# Side-chain changes in a nanobody against an EthD family reductase

The target, an EthD family reductase from the Terrabacteria group: MVKSIVVLKRRDGMSHQEFIEHWRHNHAPLVLGLPGVKRYVQNCPVEIPGKEPPYDGVAEVWFDSLEALRTAVTSPQWEVVLGDEKNFMGPTTKESVAVTVEEWEVPVQAVS

The starting nanobody binder, numbered sequentially along its chain: QVQLQESGGGSVQAGGSLRLSCVASGSIIRDHIIDWYRQAPGKQRELVAGILPLGFTEYGDFVKGRFTISRDNAKNTVYLQMDSLKPEDTAVYYCAAIVPSLDSDPKTYWGHGTQVTVSS

The predicted pose of the binder on its target:
Amino acid sequence: MVKSIVVLKRRDGMSHQEFIEHWRHNHAPLVLGLPGVKRYVQNCPVEIPGKEPPYDGVAEVWFDSLEALRTAVTSPQWEVVLGDEKNFMGPTTKESVAVTVEEWEVPVQAVS
Amino acid sequence: QVQLQESGGGSVQAGGSLRLSCVASGSIIRDHIIDWYRQAPGKQRELVAGILPLGFTEYGDFVKGRFTISRDNAKNTVYLQMDSLKPEDTAVYYCAAIVPSLDSDPKTYWGHGTQVTVSS
């Protein structure tokens, strides 16, 4: 199983709240339409006192394999997803962080 | 219309290096699969390297760690760094973009090719 991680920045002229509303309600169904998506998680920054987050969100998308990812990014739905990105994402969003990774979970000992 | 332009080909002696560039219009480089293929006279076109959106790369078996594909989204460019070149690497090298279509199979767009010649 593989995961793609994308750090998102909103487009110019959009508030963070407007970005979140579009991302959660308009964009999410489009991502779920990609063939082979096994899980999709949208992460919203938490507020840190005295610091403004350098990003607006982090997306995580899981696929069974790299071949499944290749199928998704060559599908017609990929163009639908890309077409919506300009409605809420800045032009450099994917240039900052867009990676595909394999998870290695380190077990945590149970606390009794 | 998708347009791709290769550059950086030329002649080099065995053991030398070349860096190929592929430039495309718009967001093609960022958002789509970009492959490098090569074709020697009388041979079939074969995959050299590919780079996917979201940061994954693939290589043909004959590369054996000698070539590196990379992407610079700000310059709309994909590079193929070719090191330890052999006479067997002599071919025309093509950049290709695989672009999905809303109502048909994905289309592959090809550049015009750049010649790489490696002398012994």

All structures and outcomes here are model predictions, untested by experiment.

1. The H32N change, in the binder's CDR1, was predicted to hurt binding badly. His32 had formed a hydrogen bond with the target's Glu79. Asparagine can also donate hydrogen bonds, but it is shorter and has no ring, so it may have suited this spot less well. That remains a guess, because the mutant could not be placed on the target reliably. His32 stayed.

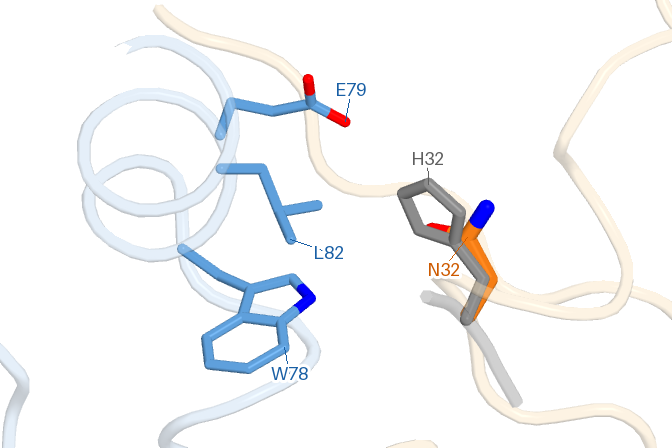
H32N beside the target's Trp78, Glu79 and Leu82, with the old side chain gray, the new one orange and target residues blue. In every panel, a dashed line is a polar contact in that particular model; the text follows the consensus of the predictions, so the two can differ.

2. D31M, also in CDR1, made the binder less sticky in the model. Like Asp31, methionine lay against the target's Leu82 and hydrogen-bonded through its backbone to Trp78. Removing the charge ended a repulsion with the target's Glu85, but also a salt bridge with its Lys94. The binder's Arg30 gained a salt bridge to Glu85 and contact with Thr92, apparently without making up the difference. Aspartate may simply suit these charged surroundings better, and it was retained.

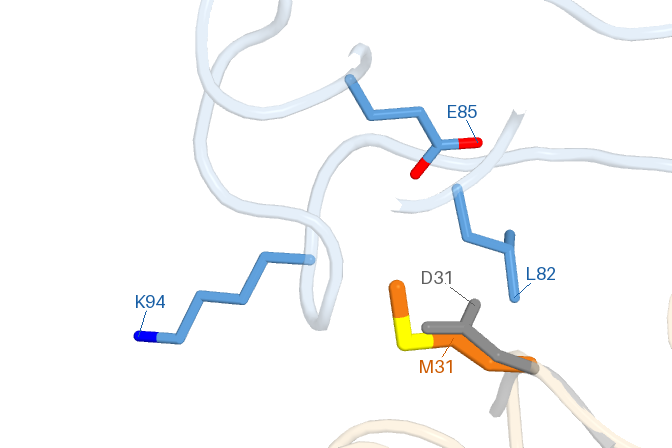
D31M with the target's Leu82, Glu85 and Lys94.

3. With G55N in CDR2, predicted binding held steady against the best design so far. Gly55 had only grazed the target's Ala98, whereas asparagine hydrogen-bonded to that residue's backbone. A new hydrogen bond often just replaces one made to water, which may be why this one brought no advantage. The change was not kept.

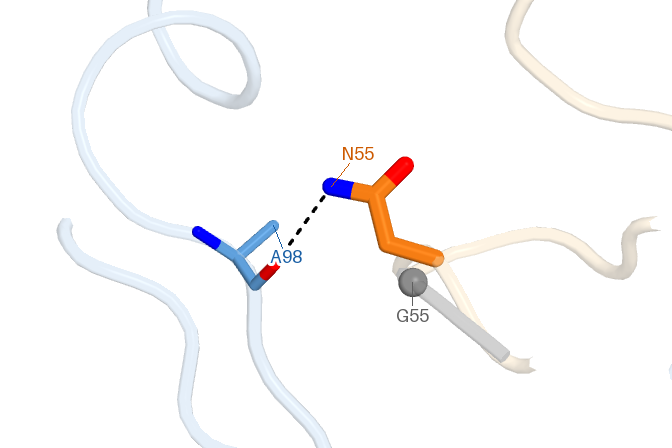
G55N next to the target's Ala98.

4. For P100S, in CDR3, the prediction was enhanced binding. Pro100 had rested against the target's Thr74, Ser75, Trp78 and Glu79. Serine gave up Ser75 but added a hydrogen bond to Glu79, which proline cannot donate. Elsewhere, the binder's Gly55 gained a backbone hydrogen bond to the target's Thr100, while the His32–Glu79 bond and the Asp31–Lys94 salt bridge disappeared, so neither seemed indispensable. A small donor beside the target's carboxylate plausibly explains the gain. This mutant became the best design so far.

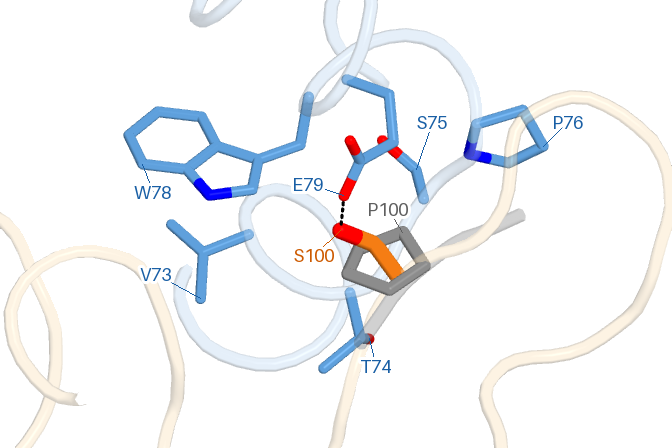
P100S among the target's Val73, Thr74, Ser75, Pro76, Trp78 and Glu79.

5. The G55M mutant's computed affinity was about the same as that of the best design so far. Methionine leaned on the target's Ala98, in place of glycine's backbone hydrogen bond to Thr100. The binder's Asp31 recovered its salt bridge with Lys94, and its Leu54 lost touch with the target's Trp78. Having accepted both a polar and a greasy side chain without benefit, this position looked permissive. Gly55 remained.

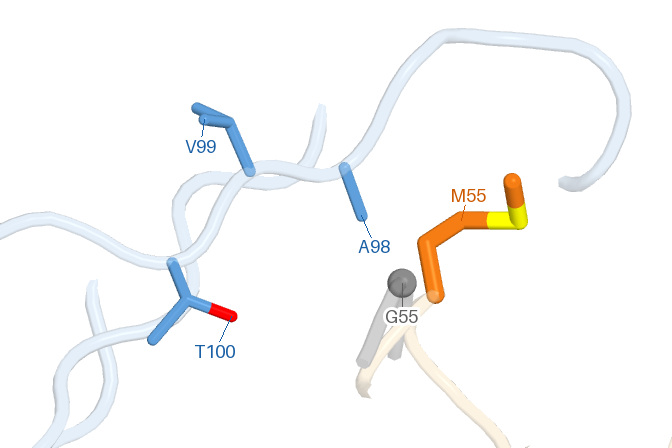
G55M alongside the target's Ala98, Val99 and Thr100.

6. With S100K installed, the design was expected to be a far inferior binder. Lysine might seem a natural partner for the target's Glu79, but no salt bridge formed. It lay against the target's Ser75 and Pro76, abandoning serine's hydrogen bond and its contacts with Thr74, Trp78 and Glu79. The binder's His32–Glu79 and Asp31–Lys94 links to the target returned, while its Arg30 came near the like-charged Lys94. The long side chain probably did not fit where serine had sat, and Ser100 was kept.

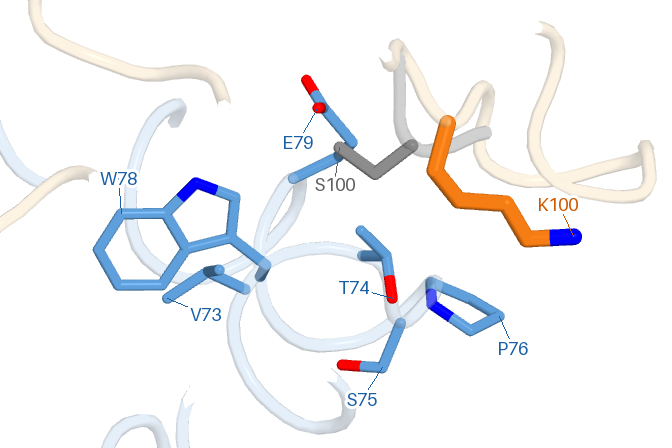
S100K with the target's stretch from Val73 to Pro76, plus Trp78 and Glu79.

7. The L54W change, in CDR2, was predicted to help binding. Leu54 had touched the target's Ser4 and Trp78 and made a backbone hydrogen bond to Thr100. Tryptophan kept Trp78 and reached Val6, Val61 and Phe63 on the target's strands, as well as Leu69 on a helix. The broad indole ring seems to have filled a hydrophobic pocket that leucine left partly empty, outweighing the loss of the bonds from binder residues 54 and 55 to the target's Thr100. Trp54 joined Ser100 in the best design so far.

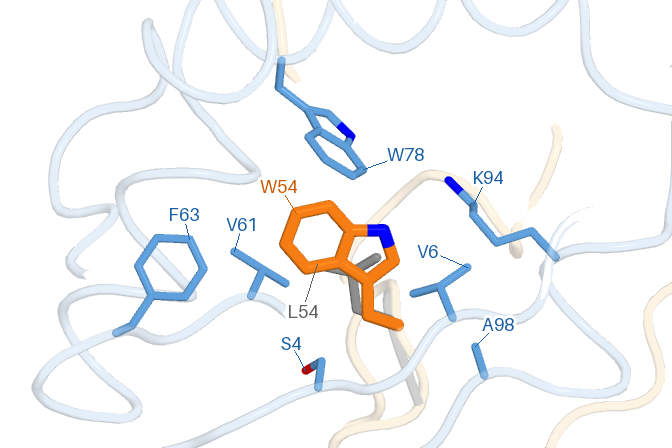
L54W amid the target's Ser4, Val6, Val61, Phe63, Trp78, Lys94 and Ala98.

8. I33L, in CDR1, left the modelled binder much less sticky. Ile33 had covered Arg70, Val73 and Thr74 on a target helix, but leucine reached only Arg70. The two side chains are isomers, so shape is the likely cause. Isoleucine branches next to the backbone and leucine one carbon farther out, and this surface appeared to need the former. The change was dropped.

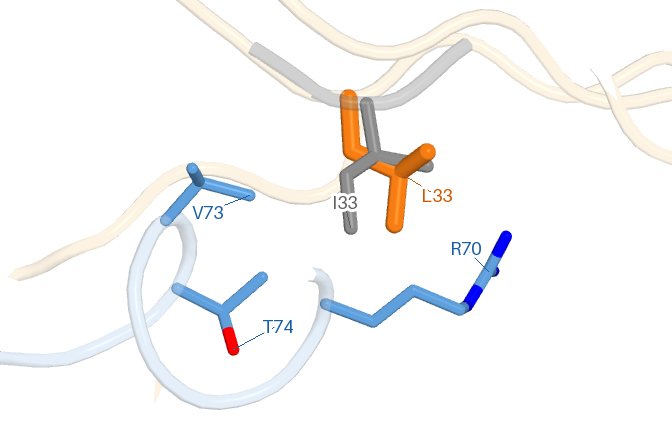
I33L facing the target's Arg70, Val73 and Thr74.

9. F56Y, in CDR2, left predicted binding level with the best design so far. Both rings nestled against the target's Val2, Leu66, Leu69 and Thr100. Residue 56 lost its backbone hydrogen bond to the target's Thr100, but the binder's Trp54 gained one and also touched Ala98. The shared aromatic ring probably did the work, with the hydroxyl adding little. Phe56 stayed.

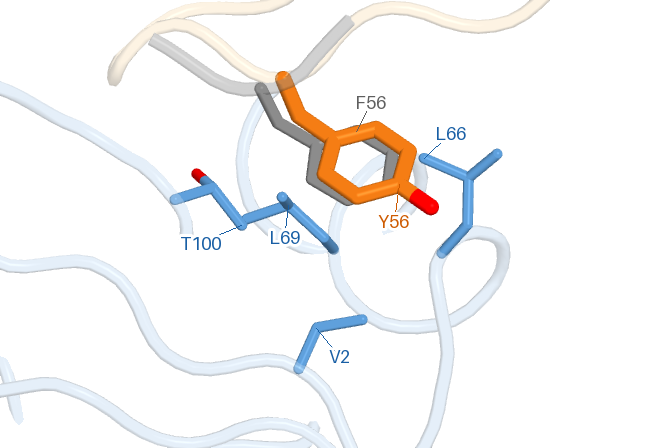
F56Y against the target's Val2, Leu66, Leu69 and Thr100.

10. For I33E, the prediction was reduced binding. Glutamate formed a salt bridge with the target's Arg70, but gave up isoleucine's close fit against Arg70, Val73 and Thr74. The binder's Asp35 lost its own bridge to that arginine, so one ion pair merely replaced another. The binder's Phe56 and Ile98 also parted from the target's Val2 and Thr74, respectively. As with leucine, poorer coverage of the helix was the likely cost, and Ile33 was retained.

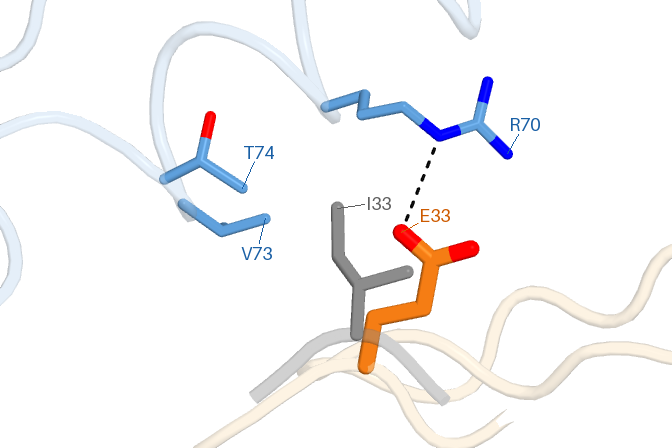
I33E near the target's Arg70, Val73 and Thr74.

11. The E58K mutant, altered in CDR2, had a lower computed affinity than the best design so far. Lysine still touched the target's Leu66 but could not reproduce glutamate's salt bridge with Arg70. The binder's Phe56 also lost contact with the target's Val2 and Leu69 and its hydrogen bond to Thr100, although Trp54 picked up Ala98. This suggested that the acidic side chain both complemented the arginine and helped seat the loop. Glu58 remained.

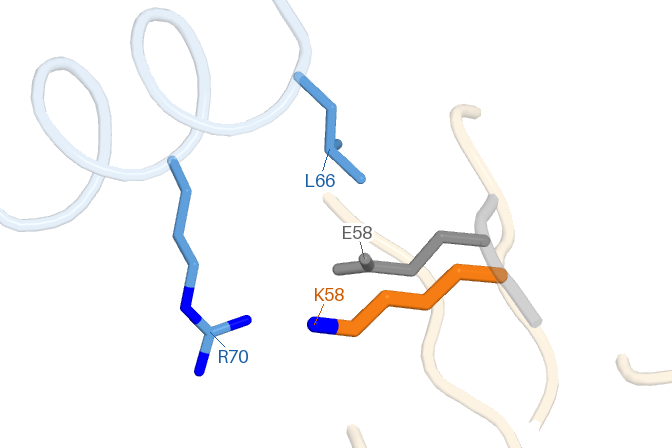
E58K with the target's Leu66 and Arg70.

12. With S100Y in place, the model indicated a much poorer binder. Tyrosine spread over the target's Thr74, Ser75, Pro76 and Glu79, yet lost serine's contact with Trp78 and its hydrogen bond to Glu79. The binder's Leu102 lost touch with Glu79 too. Together with the lysine result, this suggested that the site suits a compact residue, and that a hydroxyl is of little use at the far end of a ring. Ser100 stayed.

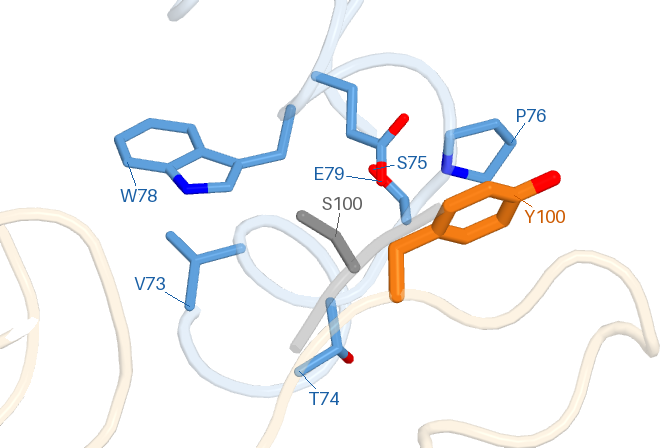
S100Y beside the target's Val73 through Pro76, Trp78 and Glu79.

13. The H32Y change was predicted to help binding. In the best design so far, His32 only brushed the target's Glu79 and Leu82. Tyrosine settled against both of these and Trp78, and hydrogen-bonded to Glu79. The binder's Trp54 also gained contact with the target's Leu34. A larger ring with a polar group appears to match this partly greasy, partly acidic patch, which would also fit the poor showing of the smaller asparagine. Tyr32 was carried forward with Trp54 and Ser100.

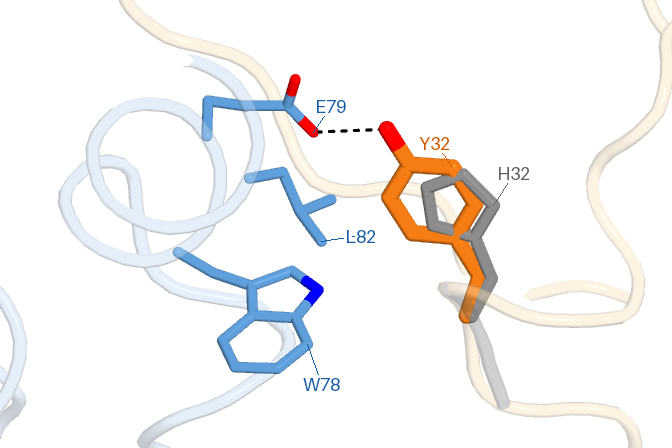
H32Y against the target's Trp78, Glu79 and Leu82.

14. P106A, in CDR3, made the binder no more or less sticky in the model. Alanine touched the target's Thr74 just as proline had. A small nonpolar side chain seemed sufficient, with no evident need for proline's rigidity. The change was not adopted.

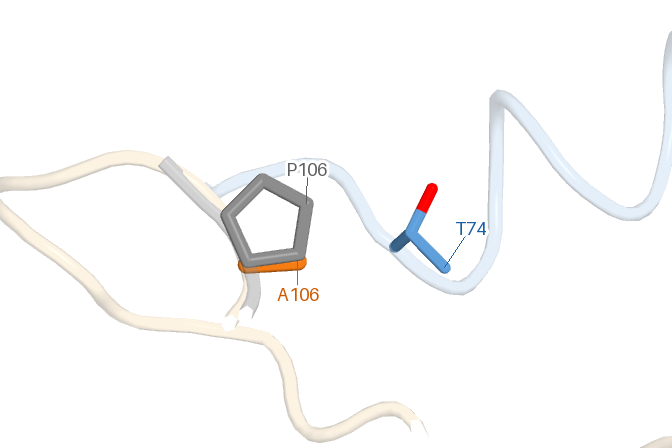
P106A next to the target's Thr74.

15. With P53I in CDR2, predicted binding deteriorated sharply from the best design so far. Isoleucine met the same target residues as proline, Val73 and Trp78, while the binder's Trp54 lost contact with the target's Leu34. These small differences do not explain so large a drop. Proline restricts the backbone and may have held the loop in a shape that presented Trp54 to its pocket. Pro53 was kept.

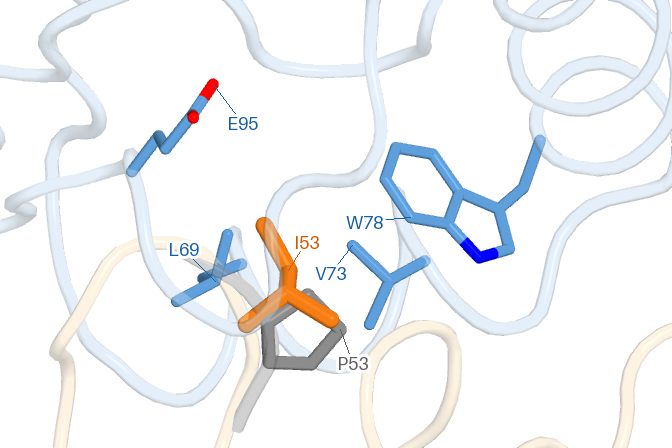
P53I among the target's Leu69, Val73, Trp78 and Glu95.

16. For S104K, in CDR3, the prediction was essentially no effect on binding. Neither serine nor lysine made lasting contact with the target, so the added length and charge presumably pointed into solvent. Ser104 remained.

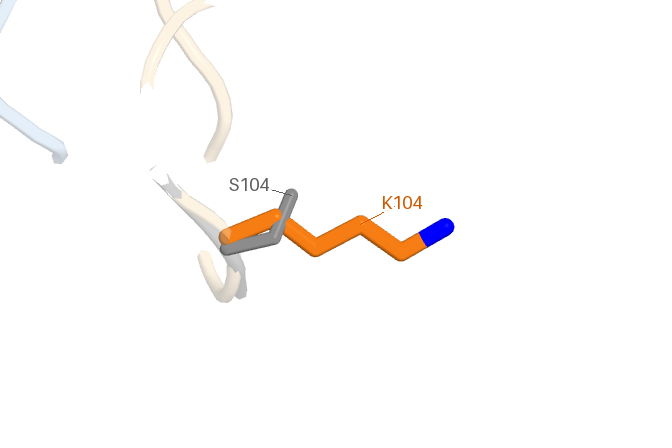
S104K, with no target residue close enough to be drawn.

The best design overall was the mutant from step 13, which combined P100S, L54W and H32Y. It had a confidently modelled interface and was predicted to bind far better than the starting nanobody.

Its sequence: QVQLQESGGGSVQAGGSLRLSCVASGSIIRDYIIDWYRQAPGKQRELVAGILPWGFTEYGDFVKGRFTISRDNAKNTVYLQMDSLKPEDTAVYYCAAIVSSLDSDPKTYWGHGTQVTVSS

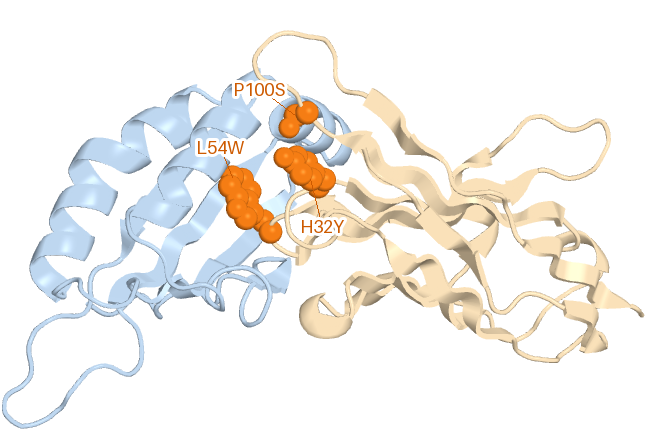
The final complex, with the target pale blue, the binder pale orange and the side chains that differ from the start as orange spheres.

Against this target, the predictions favor a large aromatic side chain at binder position 54, where tryptophan occupied the pocket lined by the target's Val6, Leu34, Val61, Phe63, Leu69 and Trp78. They favor proline just before it at 53, and either phenylalanine or tyrosine at 56, against the target's Leu66 and Leu69. Around the target's Trp78 and Glu79, they favor two hydrogen-bond donors of different sizes: a broad tyrosine at binder position 32 and a small serine at 100. Along the target's Arg70 and Val73, they favor isoleucine at binder position 33, with acidic residues at 35 and 58 pairing with the arginine, although 35 was never varied. Aspartate is preferred to methionine at 31.

The predictions weigh against long or bulky side chains at binder position 100, asparagine at 32, isoleucine at 53, leucine or glutamate at 33, and a positive charge at 58. Positions 55, 104 and 106 tolerated the changes tried but offered no gain. In general, the modelled interface rewarded side chains whose size and shape matched the local surface, while an extra hydrogen bond or salt bridge alone was no assurance of improvement.